User: The target is a bacterial dehydratase: MTIPTFDSLNVGDKIPGLKTPSVSRHTLALYCGASGDHNPIHVDLDFAKSSGLDDVIAHGMLSAGYLAQMLTNWVPQSALKSFNNRFTAMTQIGDTVSCSGKIVEKFEKDGEKFIRLELYTNTPQAQTIVAEAVAVLA

The starting design is an 87-residue minibinder: SERDRRDIAEIRAIAAALGIPADVTLLDDGTIRIIFKVDPDDFEDDADMFAHYDRIAAPVLRRRGGTLTVDFTTLPDGIIEVQIDYN

Here is the predicted structure of the unmutated complex.
């Protein structure tokens, strides 16, 4: 995929999206080990149920990682100057995560050309992240 | 609150154990703010790097009912500054 240029883009343009496989218990077990977030709410069904949930829940930062992957599938990591996330709901076991985004601003500063993106993750249950990113483009 | 103090102490302990100095502040409106820096070159991939952030913020991530934000800013030297706010 060709890296977009500043002049090739318009405010309102949607960027290429990403849809994940279903979040599985196996996914969360691997992420728990990698992250060091050993909270049993993510991996222990008995604990999750005793806490009032129907099942274990995904780590919030897992979906931020998916959103970052959508961005780096489109632009190089070095182009990203900021990436801001607001977590608005939990991801449930079995959910697919749909990542999407749109250009909300184009601006120039100190001879560099920037875009501002509004980004989202959604599951069938809810919008789970609202985010913003700023990237520098040629 | 006493839960806030306990969670802040735990965040500081986790950051110290990881060797990543963190500034942790309880703001006047009740927000717990965590600020730290990571070198992305210390991680094999993005998933590993995000998992590291999750580790430091674990005490506030397990809370429910509040608003959580996580801001990543790439500094001129390529170091990433992370700010986590929970209220």
């Amino acid at each position: 995929m060709t890296i977009p240029t500043f002049d090739s883009l318009n405010v309102g343009d949607k960027i290429p999206g990403l849809k994940t496989p279903s979040v599985s218990r196996h996914t969360l077990a691997l992420y728990c080990g990698a992250s060091g977030d050993h909270n049993p709410i993510h991996v222990d069904l008995d604990f999750a149920k005793s806490s009032g949930l129907d099942d274990v829940i995904a780590h919030g930062m897992l979906s931020a990682g998916y959103l970052a992957q959508m961005l780096t599938n489109w632009v190089p990591q070095s182009a990203l100057k900021s990436f801001n996330n607001r977590f608005t709901a939990m991801t449930q076991i079995g959910d697919t995560v749909s990542c999407s985004g749109k250009i909300v601003e184009k601006f120039e500063k100190d001879g560099e050309k920037f875009i501002r993106l509004e980004l989202y993750t959604n599951t069938p249950q809810a919008q789970t992240i609202v985010a913003e990113a700023v990237a520098v483009l040629a | 609150s006493e839960r806030d103090r306990r969670d802040i102490a735990e965040i500081r302990a986790i950051a110290a154990a990881l060797g990543i100095p963190a500034d942790v502040t309880l703001l006047d409106d009740g927000t717990i703010r965590i600020i730290f820096k990571v070198d992305p070159d210390d991680f094999e991939d993005d998933a590993d790097m995000f998992a590291h952030y999750d580790r430091i913020a674990a005490p506030v991530l397990r809370r429910r009912g509040g608003t959580l934000t996580v801001d990543f800013t790439t500094l001129p030297d390529g170091i990433i500054e992370v700010q986590i706010d929970y209220n």

Where do they meet?

Model: The binder's second helix lies across a target surface that includes Tyr31, Ser35, Asp37 and the helical stretch from Met61 to Ala68. Its third strand pairs, backbone to backbone, with the target strand from Lys81 to Phe87. All structures and outcomes here are computed, and none has been measured.

User: Binder Ala51, in the second helix, touches target Tyr31 and Ser35, while Asp71, in the third strand, touches target Asn84. How does a variant with A51T and D71N fare against the start?

Model: About equally in the prediction, so the start remains our template. Thr51 keeps target Ser35 and trades Tyr31 for Ala34, and Asn71 still meets Asn84. Both mutations seem mild enough to be tolerated.

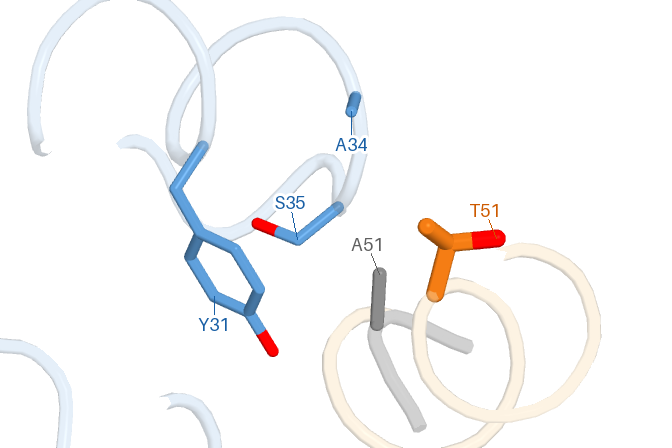
A51T beside target Tyr31, Ala34 and Ser35, with the old side chain gray, the new one orange and target residues blue. Only one of the repeated predictions is pictured each time, with dashes for its possible hydrogen bonds; the text goes by what most predictions agree on, which may be fewer bonds.

User: Binder Ala47, in the second helix, only grazes target Tyr31. Should I expect A47I to boost binding?

Model: Yes, a large boost is predicted, and this variant becomes the template. Ile47 rests against target Gly65 and Tyr66, and binder Pro40 and Asp46 gain contacts too. Glycine leaves an open patch on a helix, which the larger hydrophobic side chain probably covers.

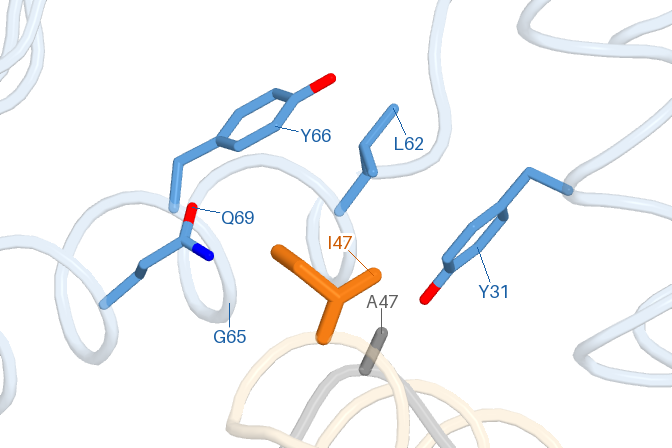
A47I with target Tyr31, Leu62, Gly65, Tyr66 and Gln69.

User: Along that binder helix, Tyr53 leans on target Met61, and Ala58 on target Asp37. Should Y53W with A58H go into affinity maturation?

Model: No, the pair is predicted to undermine binding severely. Trp53 finds no lasting contact, and although His58 still meets target Asp37, binder Asp54 stops nestling against it. The bulkier rings may not fit, though neither mutation can be blamed alone.

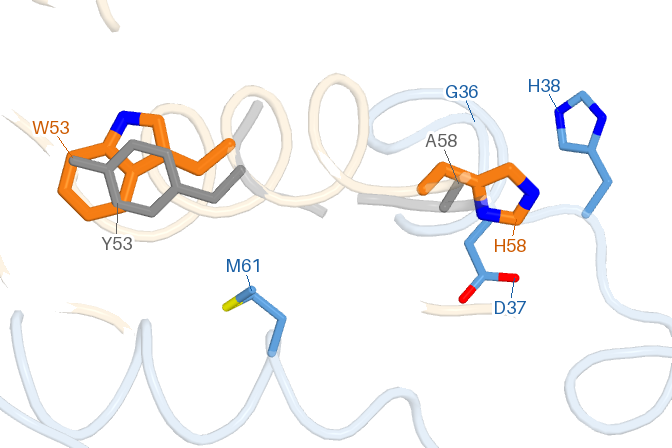
Y53W and A58H with target Gly36, Asp37, His38 and Met61.

User: Pro40, in a binder loop, touches target Gln77. How does P40S compare with the template?

Model: It is predicted to fare worse. Ser40 has no stable partner, and farther away binder Leu68 and Val70 lose their packing against target Phe87 and Met61, respectively. Serine may offer too little surface to hold this loop against the target.

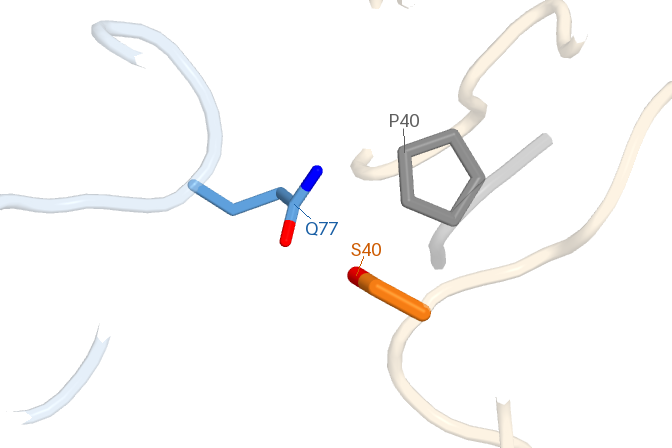
P40S with target Gln77.

User: Binder Ile47 covers target Gly65 and Tyr66, and Phe50, a turn along, sits among target Met61, Ala64, Gly65, Ala68 and Phe83. Should I expect a boost from I47K with F50Y?

Model: No, expect a steep decline. Lys47 merely brushes target Gln69. Tyr50 keeps target Ala68 and Phe83 but leaves the rest, hydrogen-bonding to Gln77 instead. A charge on the hydrophobic patch plausibly displaces the helix, but this variant cannot separate the two mutations.

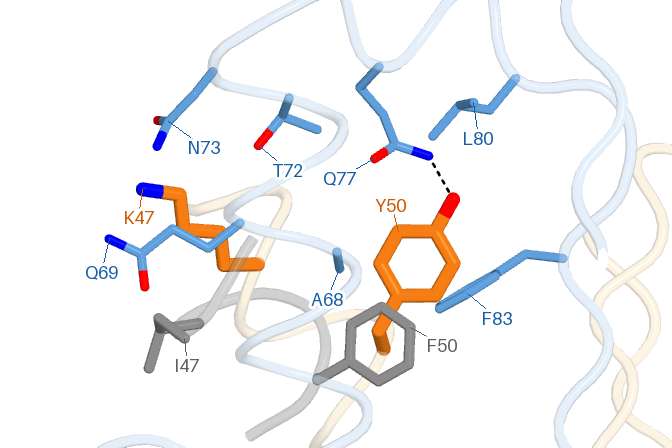
I47K and F50Y with target Ala68, Gln69, Gln77 and Phe83.

User: Binder Phe43 lies in a loop and has no consistent contact with the target. Does F43P belong in the maturation round?

Model: No, predicted binding is far worse, and the binder cannot be placed on the target with confidence. Direct contacts don't explain this. Proline may distort the loop before the second helix, or the phenylalanine may support the binder's own fold.

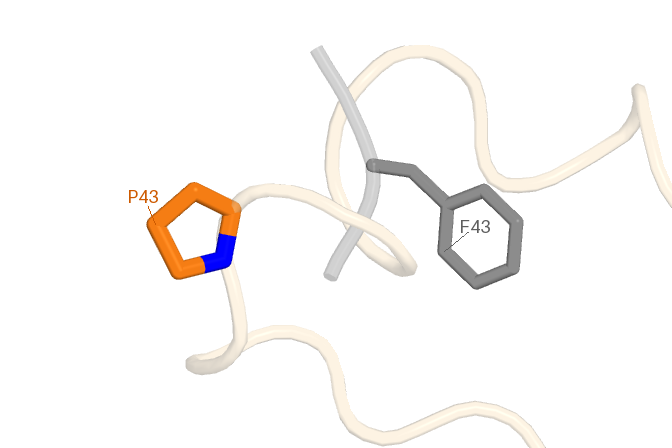
F43P laid onto the template's pose, with no target residue near enough to draw.

User: Binder Ala51 touches target Tyr31 and Ser35. Its helix neighbor Asp54 hydrogen-bonds to target Tyr31 and lies against Ser35, Met61 and the like-charged Asp37. How does A51V with D54H fare?

Model: Worse than the template, by prediction. Val51 touches target Tyr31 and Ala34, while His54 hydrogen-bonds to Tyr31 and Asp37 and reaches His59. These contacts look favorable and don't account for the decline, though two larger side chains might crowd the helix.

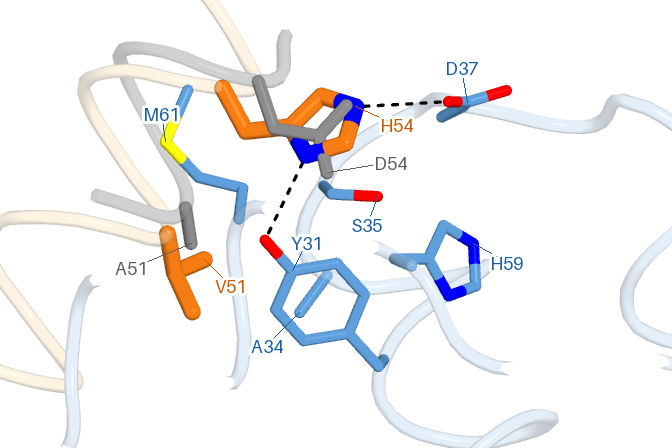
A51V and D54H with target Tyr31, Ala34, Asp37 and His59.

User: Binder Arg62, late in the second helix, just skims target Asn39. Would R62A boost binding?

Model: No, expect a decline. Ala62 is just as marginal a neighbor to target Asn39, so the contacts say little. Arginine's charge may help at longer range, or it may stabilize the binder itself.

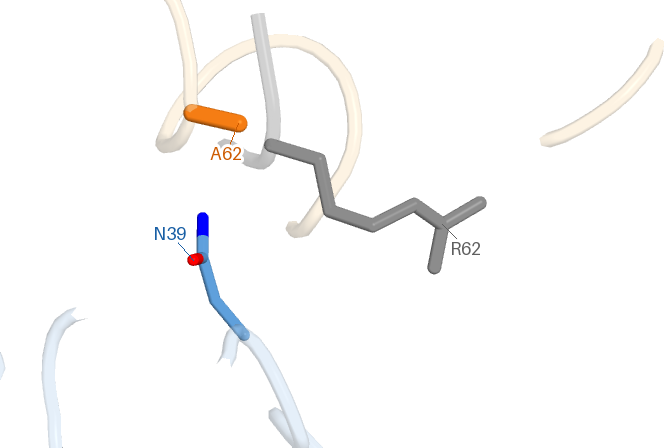
R62A with target Asn39.

User: Back at binder Asp54, with its hydrogen bond to target Tyr31 and its closeness to Asp37, should D54L go into maturation?

Model: No, it is predicted to weaken binding greatly, and no reliable bound arrangement emerges. Leucine removes the charge repulsion, but its side chain cannot hydrogen-bond, so it probably leaves the target's polar groups here unsatisfied.

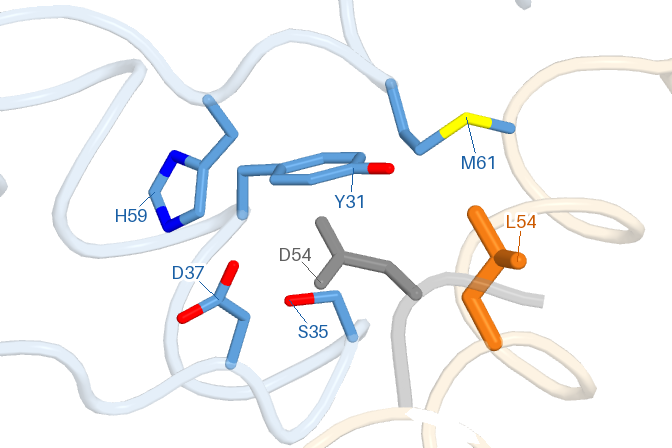
D54L with target Tyr31, Ser35, Asp37, His59 and Met61.

User: Binder Phe50 spans target Met61, Ala64, Gly65, Ala68 and Phe83, and binder Asp71 hydrogen-bonds to target Asn84. How does F50L with D71A compare?

Model: It fares far worse in the prediction. Leu50 no longer reaches target Ala68 or Phe83, and Ala71 touches Asn84 without the hydrogen bond. An underfilled hydrophobic hollow is a likely cause, although the lost bond may contribute.

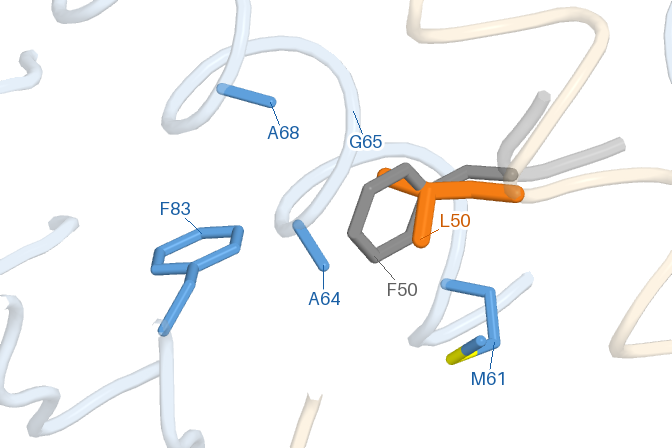
F50L with target Met61, Ala64, Gly65, Ala68 and Phe83.

User: Binder Asp46, early in the second helix, touches target Ala68 and Gln69 and hydrogen-bonds to Thr72. Binder Asp54 bonds to target Tyr31, beside Asp37. Should I expect a boost from D46I with D54N?

Model: No, a decline is predicted. Ile46 keeps the same neighbors without the hydrogen bond, and Asn54 bonds to target Asp37 instead of Tyr31. Binder Pro40 also leaves target Gln77. Branched isoleucine may suit the start of this helix poorly, though it isn't tested alone.

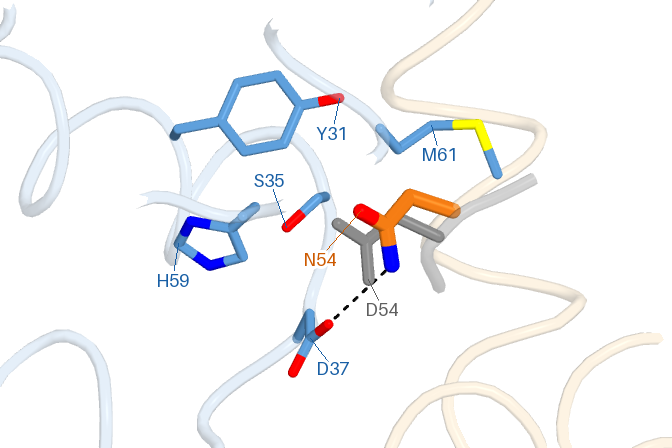
D54N, from the variant with D46I, beside target Tyr31, Ser35, Asp37 and Met61.

User: Take the same two binder aspartates, bonded to target Thr72 and Tyr31. Should D46P with D54N go into maturation?

Model: Yes, predicted binding improves, and this becomes the template, with Ile47 retained. Pro46 lies against target Ala68, Gln69 and Thr72, and Asn54 hydrogen-bonds to Asp37, replacing a repulsion. Only position 46 differs from the previous variant, so proline outperforms isoleucine there, perhaps because its rigid ring suits a helix's first turn. How much Asn54 contributes remains unresolved.

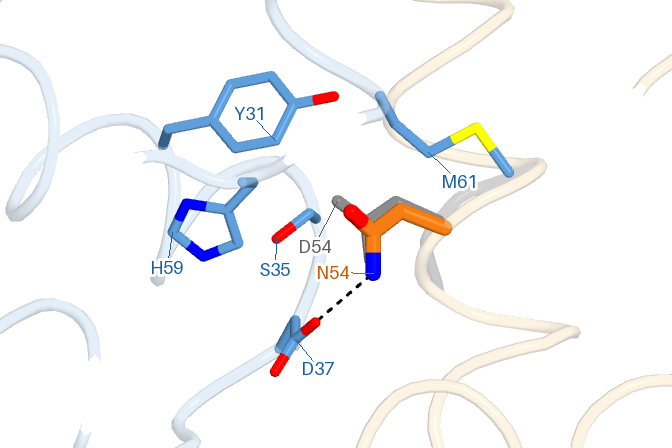
D54N, from the variant with D46P, beside target Tyr31, Ser35, Asp37 and Met61.

User: In the binder's helix, Arg55 hydrogen-bonds to the backbone of target Gly33, Ala34 and Ser35. In the following loop, Arg64 bonds to the backbone of target Ser51. How does R55K with R64A fare?

Model: It is modelled as worse. Lys55 holds only target Ser35, and Ala64 loses touch with the target. Arginine can donate several hydrogen bonds to backbone carbonyls, so losing either one could explain the drop.

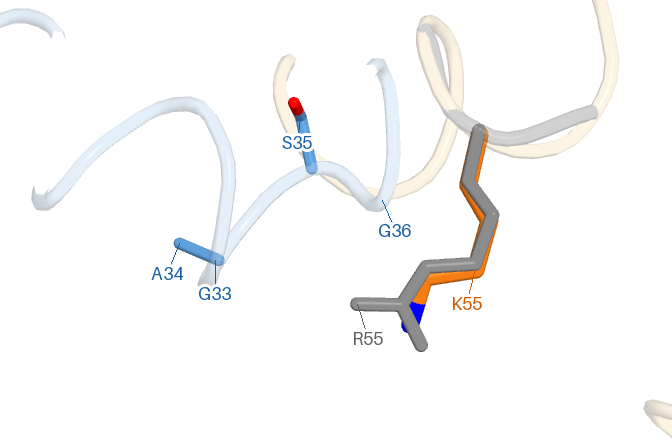
R55K with target Gly33, Ala34, Ser35 and Gly36.

User: Binder Asn54 bonds to target Asp37, and binder Asp71 to target Asn84 and the backbone of Asn85. Should N54R with D71S boost binding?

Model: No, expect a large decline. Arg54 touches target Asp37 and Met61 but makes no hydrogen bond, and Ser71 keeps only Asn84. Binder Pro40, Pro46 and Ile47 all lose contacts. Despite its complementary charge, arginine may be too long for this spot, though the serine could share the blame.

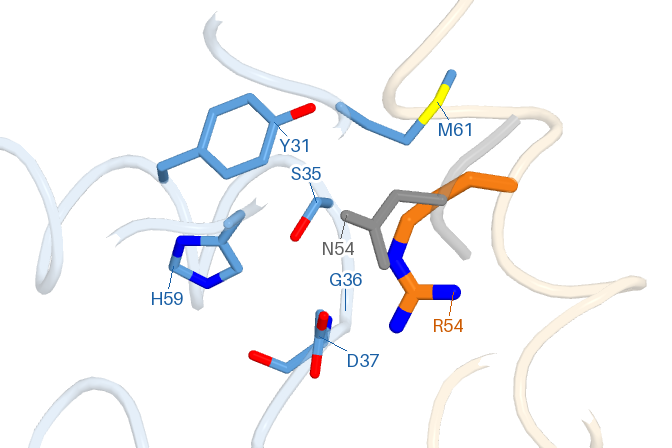
N54R with target Tyr31, Ser35, Asp37 and Met61.

User: Binder Phe50 now touches target Ala64, Gly65, Ala68 and Phe83, while Ile80, in the binder's fourth strand, hardly reaches target Gln77. Should F50Y with I80Q go into maturation?

Model: Yes, the pair is predicted to boost binding, and both join the template. Tyr50 keeps those neighbors and adds target Met61, while Gln80 stays on the fringe. Fuller packing by tyrosine is a plausible reason, although Gln80 could help indirectly. This also points to Lys47 as the likelier problem in the earlier F50Y variant.

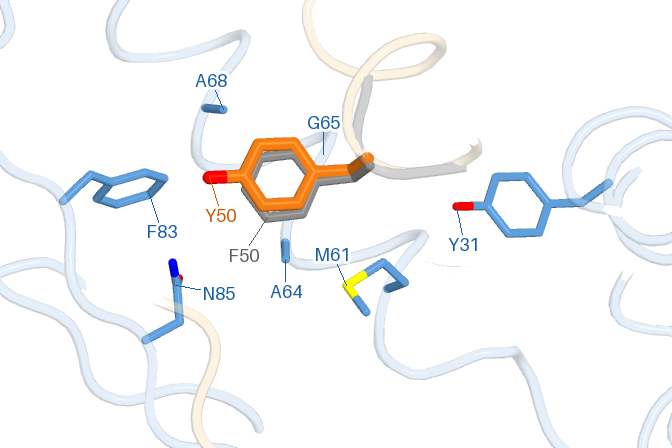
F50Y with target Met61, Ala64, Gly65, Ala68 and Phe83.

User: Binder Pro40 still rests against target Gln77. How does P40H fare?

Model: About equally in the prediction, so the template keeps proline. His40 maintains the contact that serine lost, suggesting that either ring supplies enough surface.

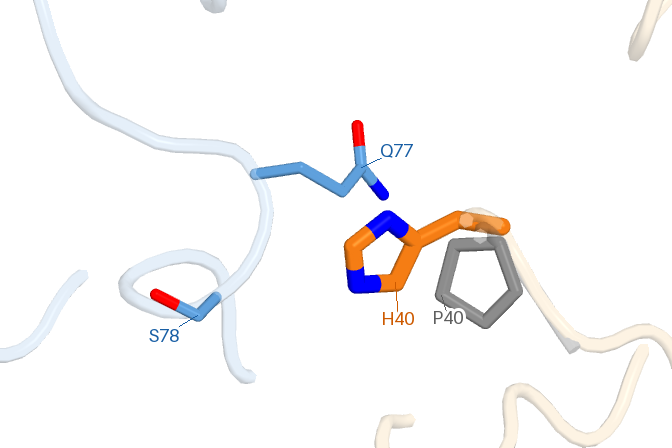
P40H with target Gln77 and Ser78.

User: Which design ranks best overall?

Model: The one carrying D46P, A47I, F50Y, D54N and I80Q. It ranks far above the start, with a confidently predicted interface.

Its sequence is: SERDRRDIAEIRAIAAALGIPADVTLLDDGTIRIIFKVDPDDFEDPIDMYAHYNRIAAPVLRRRGGTLTVDFTTLPDGIQEVQIDYN

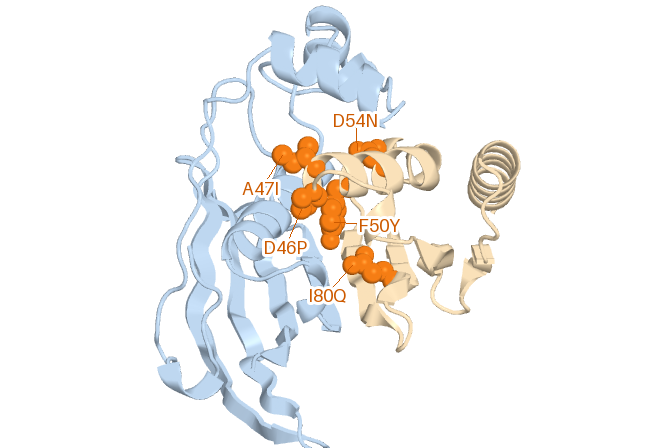
The whole final complex, with the target pale blue, the binder pale orange and side chains that differ from the start as orange spheres.

User: What does this target want from a binder?

Model: The predictions favor a helix with a hydrophobic front end: proline at binder position 46, isoleucine at 47 over target Gly65 and Tyr66, and an aromatic ring at 50 between target Met61 and Phe83. Beside it, binder Leu68, Val70, Phe72 and Thr74 pair with the target strand through their backbones, though none of them is varied here.

Farther along the helix, they favor a compact polar residue at 54 facing target Asp37, with asparagine in the best design. That design also keeps binder Tyr53 against target Met61, alanines at 51 and 58, arginines at 55, 62 and 64, a hydrogen-bonding side chain at 71, and enough bulk at 40 to meet target Gln77.

They argue against binder Ser40, Pro43, Leu54 and Ala62, and against isoleucine in place of Pro46. Lys47, Leu50, Trp53, His58 and histidine or arginine at 54 also look unfavorable, with less certainty because each comes with a second mutation.